# Editing a nanobody against a phage tail assembly chaperone

A phenylalanine in a loop is the only aromatic residue in a largely helical site on TAC, a phage tail assembly chaperone from Paenibacillus. Here a nanobody directed at that site was edited step by step. All structures and binding effects were computed, and none was measured in a laboratory.

Target sequence: MEIKLKVEGKDTTFTQGFISGLMFRRTLEIQKKFDGKIDETTLDAMVDYVVDLFDKQFNRDTFYRGVDARVLLPTITNCINEVVNGASDAVGTDPDAPNV

Starting nanobody: EVQLLESGGGLVQPGGSLRLSCAASGRTRRTNAMGWFRQAPGKGREFVATILVILGITYYGDSVKGRFTISRDNSKNTAYLQMNSLRAEDTAVYYCAAGGPNPPPQDEEEAYAYWGQGTQVTVSS

In silico complex, binder last:
């Protein structure tokens, strides 16, 4: 999976090819515990989750500075979606996709 | 590929309500957002609402906020737009849209890779 952050004015892409069992478990906990309200504490916890998901290749401050506010929440939820629902896509095949 | 099929459009009087449905099929697992845009005659396409699939976080255009509610049934891969207190200015073709894994801002058309054919909503006395 990938994330793009603006770092020192430049678009920088970070990649993660390994999702640990610990991160998968944390991902499920976020989905179960989310109560529909976003406040500073909840947001910081979600950002820390993303930081840990990418092996701390960036920190919380870098994430907040590097993401457009309009896509802050979509960026986080996309990471969650990639962990929960992207496993079949991460191995590079859909069962229905043609092989050449 | 994701296919989107809208339903629920029609003719309604001012102050009335309609519920639009958008059923998604195909490779829907990579879709992070589902939303609605509308296009009135002679105007550009306008953002209406979107819902983030995983946590159910919603966004609304200013012109519909407080009147429209977007929701999703995860078991059916279906998004709904409940439209209340309809006005003549809500008359438009309503398009369902679904976003890919790396979305631009959710109120922009570029955030969405997949589009339905649209359903007509007409609000007339």
């Amino acid at each position: 999976m990938e994330i793009k952050l603006k770092v020192e004015g430049k678009d920088t892409t970070f990649t993660q090819g390994f999702i640990s069992g610990l991160m998968f478990r944390r991902t499920l906990e976020i989905q179960k515990k989310f109560d529909g309200k976003i406040d500073e504490t909840t947001l910081d916890a979600m950002v820390d989750y993303v930081v840990d998901l990418f092996d701390k290749q960036f920190n919380r401050d870098t994430f907040y500075r590097g993401v457009d506010a309009r896509v802050l929440l979509p960026t986080i939820t996309n990471c969650i979606n990639e962990v929960v629902n992207g496993a079949s896509d991460a191995v590079g095949t859909d069962p229905d996709a043609p092989n050449v | 590929e994701v296919q989107l099929l809208e339903s629920g459009g029609g003719l309604v009087q001012p102050g009335g309500s309609l519920r639009l449905s958008c059923a998604a099929s195909g490779r829907t697992r990579r879709t992070n957002a589902m939303g609605w845009f509308r296009q009135a005659p002679g105007k550009g396409r306008e953002f209406v609402a979107t819902i983030l699939v995983i946590l159910g976080i919603t966004y609304y255009g200013d012109s519909v906020k407080g009147r429209f509610t977007i929701s999703r049934d995860n078991s059916k891969n279906t998004a709904y737009l409940q439209m209340n207190s309809l006005r003549a200015e809500d008359t438009a073709v309503y398009y369902c849209a679904a976003g890919g894994p790396n979305p631009p801002p959710q109120d922009e058309e570029e955030a969405y890779a997949y589009w339905g054919q649209g359903t007509q909503v007409t609000v007339s006395s």

Numbering runs sequentially along each chain, without an antibody scheme. Each step was built on and compared with the best design so far, called the reference.

At the start, the binder's CDR2 laid Leu52, Ile54, Leu55 and Ile57 against a mostly hydrophobic target surface that included that phenylalanine, Phe34. CDR1 supplied hydrogen bonds and salt bridges, while CDR3 reached the target's Arg70, Val71 and Asn78.

## Step 1: Leu55Gln and Gln106Asn

With Leu55Gln and Gln106Asn, predicted binding weakened sharply. Leu55 had packed against the target's Gln31, Phe34, Met46 and Thr77, whereas Gln106 only grazed Arg70 and Pro74. The variant could not be placed reliably. A polar amide may suit leucine's greasy surroundings poorly, although the edits were not separated.

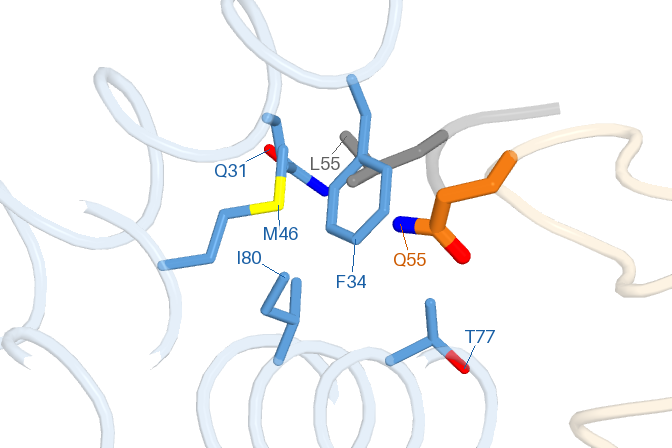
Leu55Gln, with the old side chain in gray, the new in orange, and target residues Gln31, Phe34, Met46, Thr77 and Ile80 in blue. Each close-up shows one of several predicted models, with close polar atoms joined by dashes; the text goes by what most predictions agree on, which may be fewer bonds.

## Step 2: Arg30Leu and Leu55Ile

Given Arg30Leu and Leu55Ile, affinity for the target was expected to fall steeply. Arg30 had formed salt bridges with the target's Glu82 and Asp89; uncharged leucine made no lasting contact. Ile55, which branches closer to the backbone than leucine, kept Phe34 and Thr77 but lost Gln31 and Met46. Either loss could have mattered.

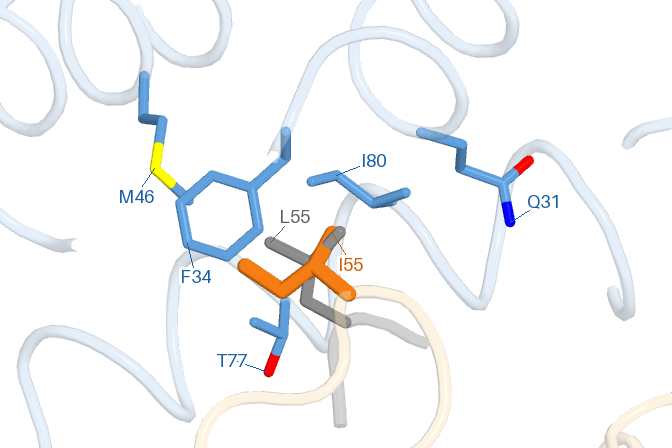
Leu55Ile beside target residues Gln31, Phe34, Met46 and Thr77.

## Step 3: Leu55Trp

Leu55Trp alone gave a much worse predicted binder. No dependable pose emerged to replace leucine's fit against the target's Phe34 and Met46. Tryptophan is hydrophobic too, so its large, rigid rings were the likely problem.

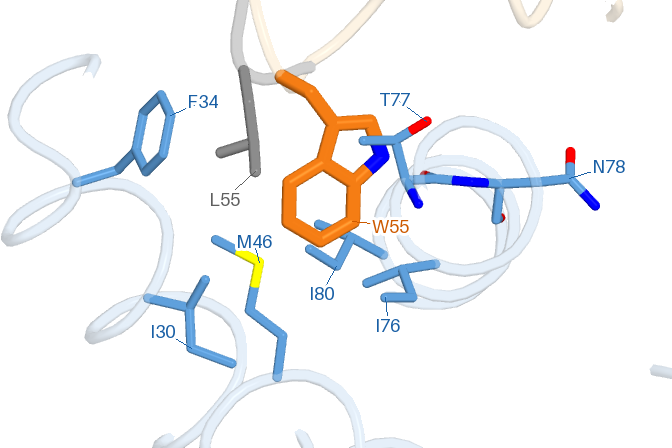
Leu55Trp laid onto the earlier design's pose, near target residues Phe34, Met46, Thr77 and Ile80.

## Step 4: Leu52Ile and Ile54Leu

Assessed with Leu52Ile and Ile54Leu, the binder fell far short of the reference in predicted binding. Leu52 had rested on the target's Leu73, Pro74 and Thr77, and Ile54 on Gln31, Ile80 and Asn81. The variant's placement was uncertain. These swaps preserve size and hydrophobicity, suggesting that branching mattered at one or both positions.

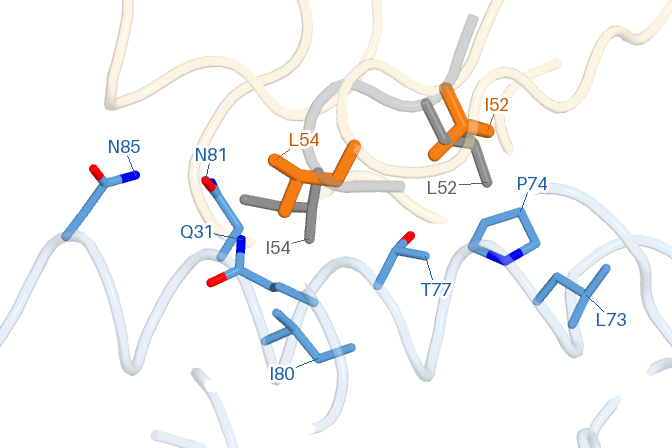
Leu52Ile and Ile54Leu among target residues Gln31, Leu73, Pro74, Thr77, Ile80 and Asn81.

## Step 5: Ile54Val and Ile57Lys

In the variant with Ile54Val and Ile57Lys, modelled recognition of the target was far poorer, and no convincing complex formed. Valine merely trimmed position 54, but lysine put a charge where Ile57 had met the target's Phe34 and Leu73. That made lysine the likelier cause, though an unproven one.

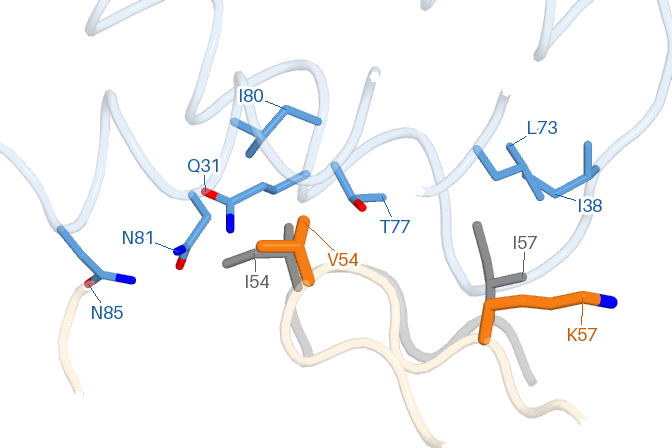
Ile54Val and Ile57Lys near target residues Gln31, Leu73, Ile80 and Asn81.

## Step 6: Pro104Gly

The Pro104Gly variant was predicted to bind the target better. Proline had only brushed the target's Val71, and glycine brushed Val71 and Pro74. Next door, the binder's Pro103 gained packing against Thr75. Removing a rigid ring may have let this proline-rich loop settle differently. The variant became the reference.

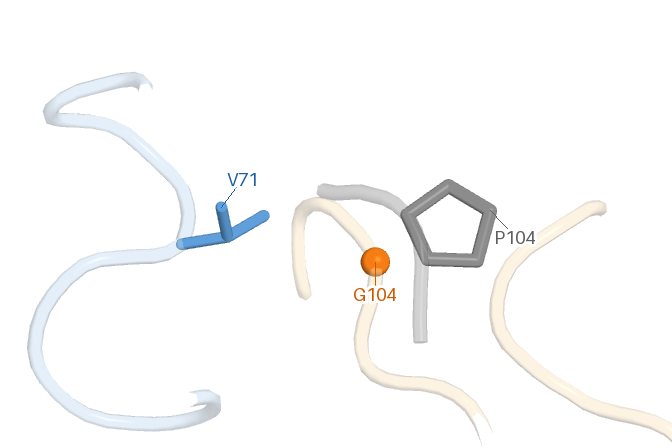
Pro104Gly beside the target's Val71.

## Step 7: Ile57Val and Tyr59Val

With Ile57Val and Tyr59Val, computed binding dropped heavily. The shorter Val57 still reached the target's Phe34 but missed Leu73, and Val59 lost tyrosine's light touch on Leu73 and Pro74. Both edits thus withdrew from the same hydrophobic spot, a plausible cost. The binder's Asn32 also lost packing and moved its hydrogen bond from the target's Thr77 to Asn78.

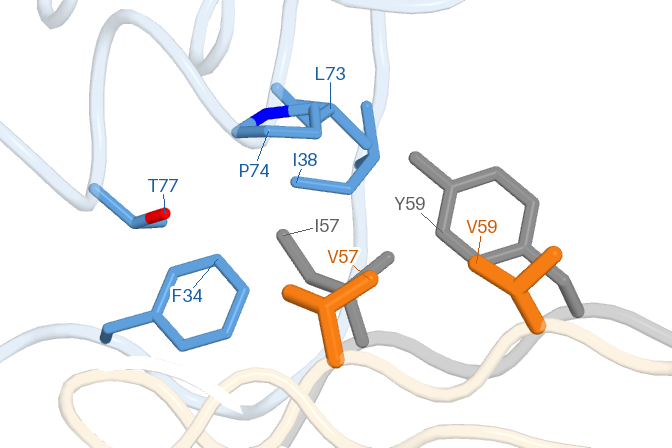
Ile57Val and Tyr59Val near target residues Phe34, Leu73 and Pro74.

## Step 8: Pro103Leu and Gly104Pro

After Pro103Leu and Gly104Pro, affinity was expected to decrease. Leu103 kept the target's Pro74 and Thr75 and added Asn78, while the binder's Arg29 gained a salt bridge to Asp89. Pro104 only skimmed Val71. The added contacts did not explain the decline, but restoring proline may have undone the benefit of step 6.

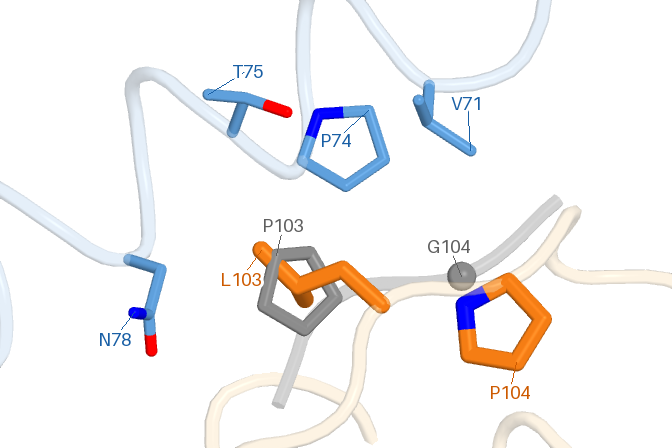
Pro103Leu and Gly104Pro beside target residues Val71, Pro74, Thr75 and Asn78.

## Step 9: Ile57Met and Gly104Trp

Ile57Met with Gly104Trp made a far worse predicted binder, with no trustworthy pose. Flexible methionine replaced a branched side chain against the target's Phe34 and Leu73, and tryptophan added bulk where glycine had lain near Val71 and Pro74. This step could not apportion the damage.

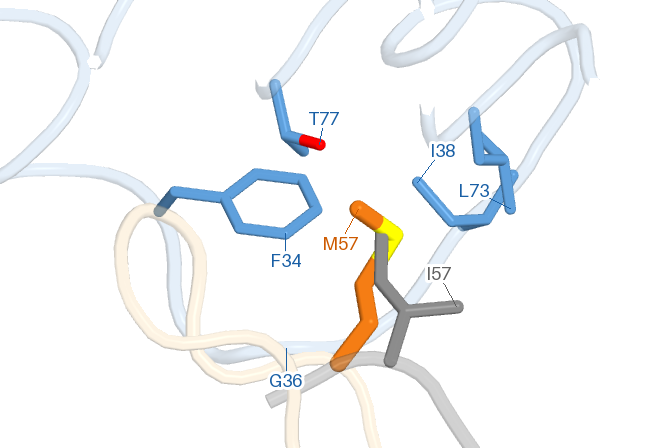
Ile57Met near target residues Phe34, Ile38 and Leu73.

## Step 10: Arg29Val and Pro103His

Carrying Arg29Val and Pro103His, the binder performed about like the reference in the prediction. Val29 preserved arginine's packing on the target's Asn85 and its hydrogen bond to Asn81, which came from the backbone and needed no particular side chain. His103 gave up Pro74 and Thr75. New contacts from the binder's Asn32 to the target's Asn78 backbone, and from Ile54 to Val84, may have compensated. Neither edit was kept.

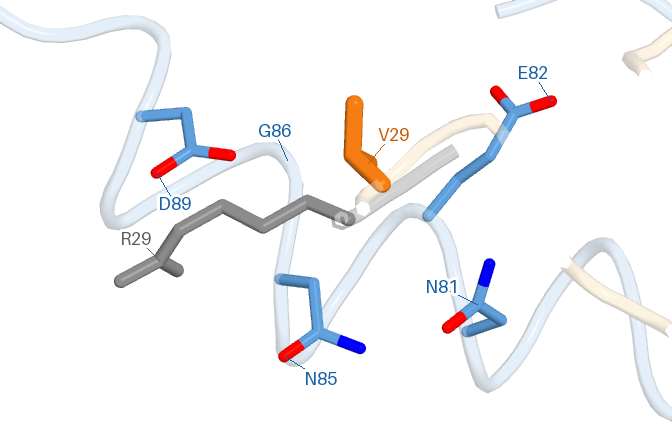
Arg29Val, with the old binder laid onto the new pose, near target residues Asn81, Asn85 and Asp89.

## Step 11: Leu55Met

In the Leu55Met variant, predicted recognition was essentially intact. Methionine retained the target's Gln31, Phe34, Thr77 and Ile80, all touched by leucine in this reference, and added Ile30. Nearby, the binder's Ile54 gained a backbone hydrogen bond to Gln31, while Leu52 lost Thr77. A pliable hydrophobic chain of similar size apparently fitted, but without a clear gain leucine stayed.

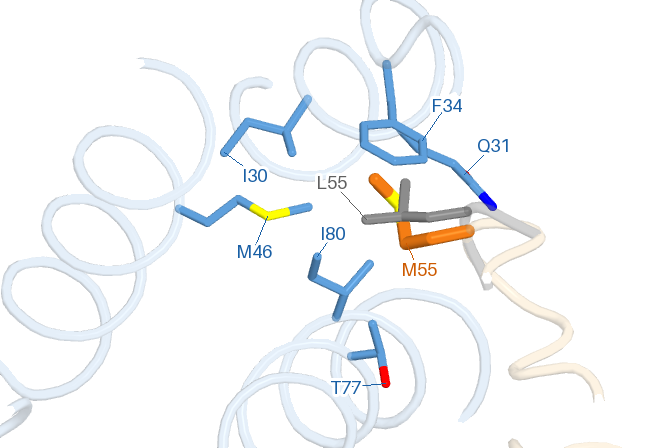
Leu55Met among target residues Ile30, Gln31, Phe34, Thr77 and Ile80.

## Step 12: Ile54Val and Pro103Val

The variant with Ile54Val and Pro103Val was computed to bind better. Val54 kept isoleucine's packing on the target's Ile80 and Asn81, and Val103 shifted from Pro74 and Thr75 to Asn78.

In CDR1, Arg30 regained its salt bridge to the target's Glu82, Thr31 made a backbone hydrogen bond to Asn81, and Asn32 traded Thr77 for Asn78, while CDR2's Leu52 lost Leu73. The smaller valine at 54 may have let CDR1 settle, but neither edit was isolated. Both entered the reference, strengthening the suspicion against lysine in step 5.

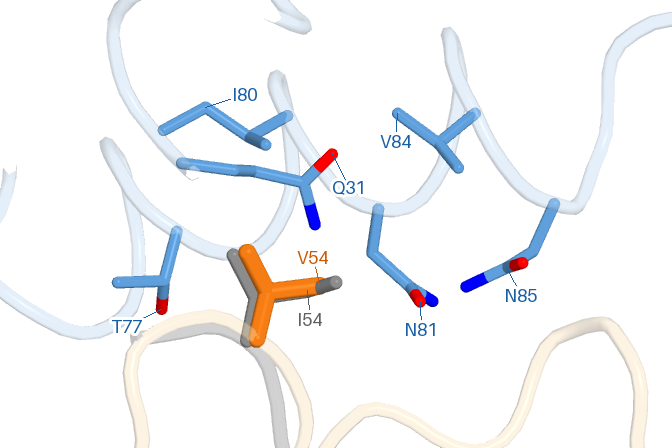
Ile54Val beside target residues Thr77, Ile80 and Asn81.

## Step 13: Leu52Phe

With Leu52Phe, modelled binding weakened. Phenylalanine touched the target's Pro74 and Thr77 just as leucine had, but other binder residues suffered: Leu55 lost Thr77, Ile57 lost Leu73, and Gln106 lost Pro74. The larger ring probably propped its neighbors away from the surface.

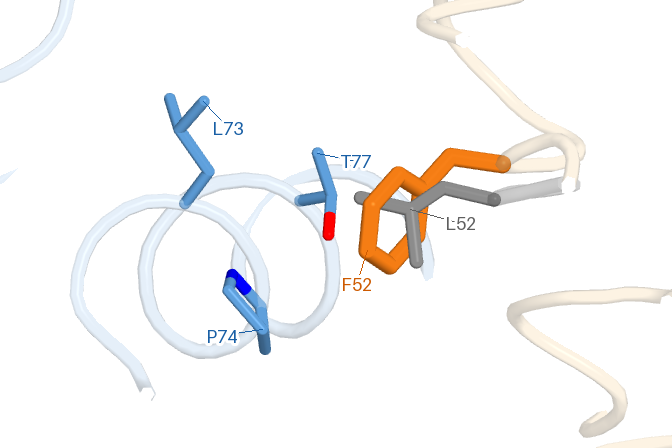
Leu52Phe against target residues Leu73, Pro74 and Thr77.

## Step 14: Tyr59Ser and Gly104Trp

Following Tyr59Ser and Gly104Trp, expected affinity decreased. Serine lost tyrosine's faint contact with the target's Leu73 and Pro74, and tryptophan, for all its size, only grazed Val71. CDR1's hydrogen bonds were reshuffled, with the binder's Thr31 losing the target's Asn81. A pose survived with Trp104 here, so tryptophan may not have been the whole problem in step 9.

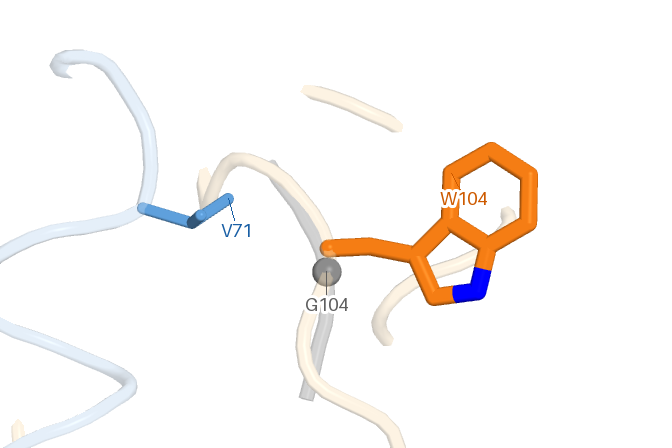
Gly104Trp beside the target's Val71.

## Step 15: Val54Phe

Val54Phe yielded a worse predicted binder. The ring kept the target's Ile80 and Asn81 and reached Val84, but the binder's Thr31 lost its backbone hydrogen bond to Asn81. Extra bulk seemingly bought packing at the expense of the neighboring loop's fit.

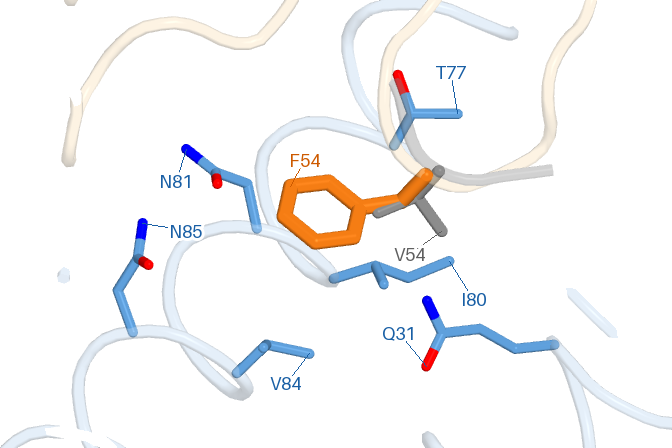
Val54Phe near target residues Ile80, Asn81 and Val84.

## Step 16: Ala33Ser and Val53Leu

Assessed with Ala33Ser and Val53Leu, the binder was predicted to outperform the reference. Neither new residue held a persistent target contact, and Val53 had only skimmed the target's Asn81. Their neighbors changed instead. The binder's Asn32 exchanged a hydrogen bond to Asn78 for bonds to Thr77 and the Pro74 backbone, and Leu52 recovered Leu73 as Ile57 lost it. The effect was presumably indirect, through loop shape. Both edits were carried forward.

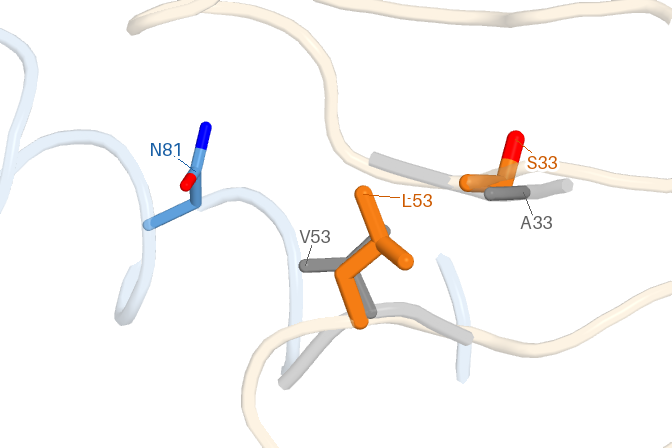
Ala33Ser and Val53Leu, shown with the target's Asn81.

## Step 17: Arg29Asn and Leu55Phe

In the variant with Arg29Asn and Leu55Phe, computed recognition was much poorer. Asn29 kept the target's Asn81 and Asn85 and switched a hydrogen bond from Ser88 to Asp89. Phe55 touched the same target residues as leucine, but the binder's Ile57 slipped from Phe34 to Leu73. These modest changes hardly explained so large a drop, though crowding by the ring would agree with step 3.

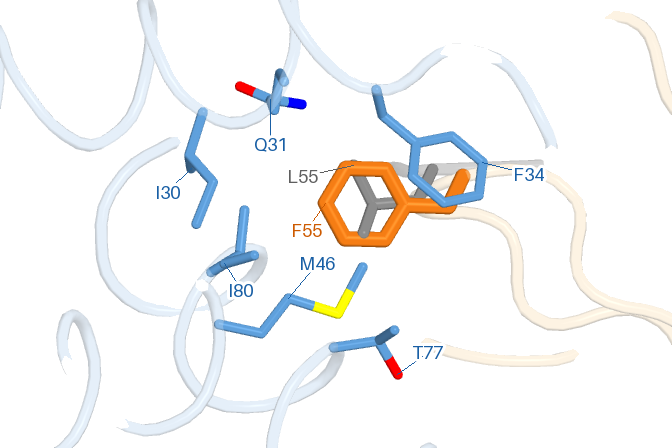
Leu55Phe among target residues Gln31, Phe34, Met46, Thr77 and Ile80.

## Step 18: Leu55Tyr and Tyr59Lys

The variant with Leu55Tyr and Tyr59Lys was predicted to bind far worse and could not be docked with confidence. Tyrosine brought another ring to the patch around the target's Phe34, and lysine put a charge where Tyr59 had brushed Leu73 and Pro74. Either could have been responsible.

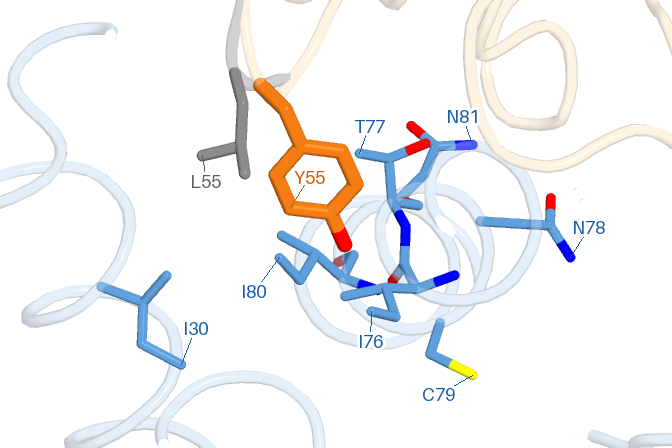
Leu55Tyr laid onto the earlier design's pose, near target residues Ile30, Thr77 and Ile80.

## The final design

The best design came from step 16 and carried Ala33Ser, Val53Leu, Ile54Val, Pro103Val and Pro104Gly. Its modelled interface was confident, and its predicted binding was far better than at the start.

Final nanobody: EVQLLESGGGLVQPGGSLRLSCAASGRTRRTNSMGWFRQAPGKGREFVATILLVLGITYYGDSVKGRFTISRDNSKNTAYLQMNSLRAEDTAVYYCAAGGPNVGPQDEEEAYAYWGQGTQVTVSS

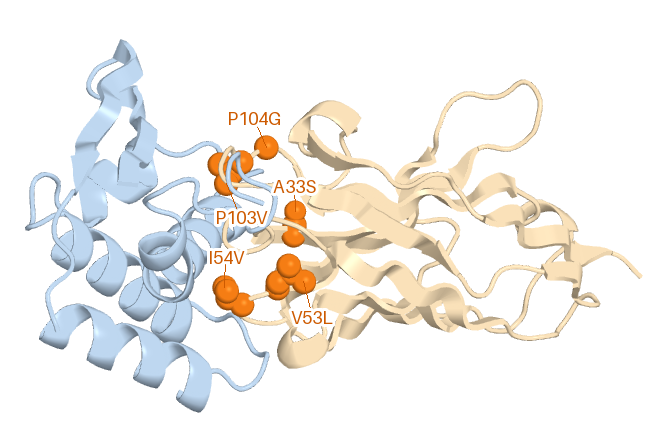
The final complex, with the target in pale blue, the binder in pale orange and side chains that differ from the start as orange spheres.

## What this target wants

The predictions favored a closely fitted aliphatic CDR2. That meant leucine at 52 against the target's Leu73, Pro74 and Thr77, valine at 54 against Ile80 and Asn81, leucine or methionine at 55 against Gln31 and Phe34, and isoleucine at 57 against Phe34. Aromatic rings at 52, 54 and 55 each lowered predicted binding on their own. Every variant that replaced Ile57 or Tyr59 also fared worse, though always with a second edit present.

Around this core, the favored design kept polar partners. The binder's Arg30 paired with the target's Glu82 and Glu108 with Arg70, while Asn32 hydrogen bonded to Pro74, Thr77 and Asn78. The binder's backbone at 29 and 31 engaged Asn81, and at 101 engaged Asn78. Of these, only positions 29 and 30 were edited, so the others' importance is inferred from structure.

The predicted gains came from modest changes: glycine at 104, valines at 54 and 103 together, and the Ser33 and Leu53 pair behind the contact surface. The models favored such adjustments over extra bulk, charge or polarity in the hydrophobic patch, or rearranged branching in its side chains.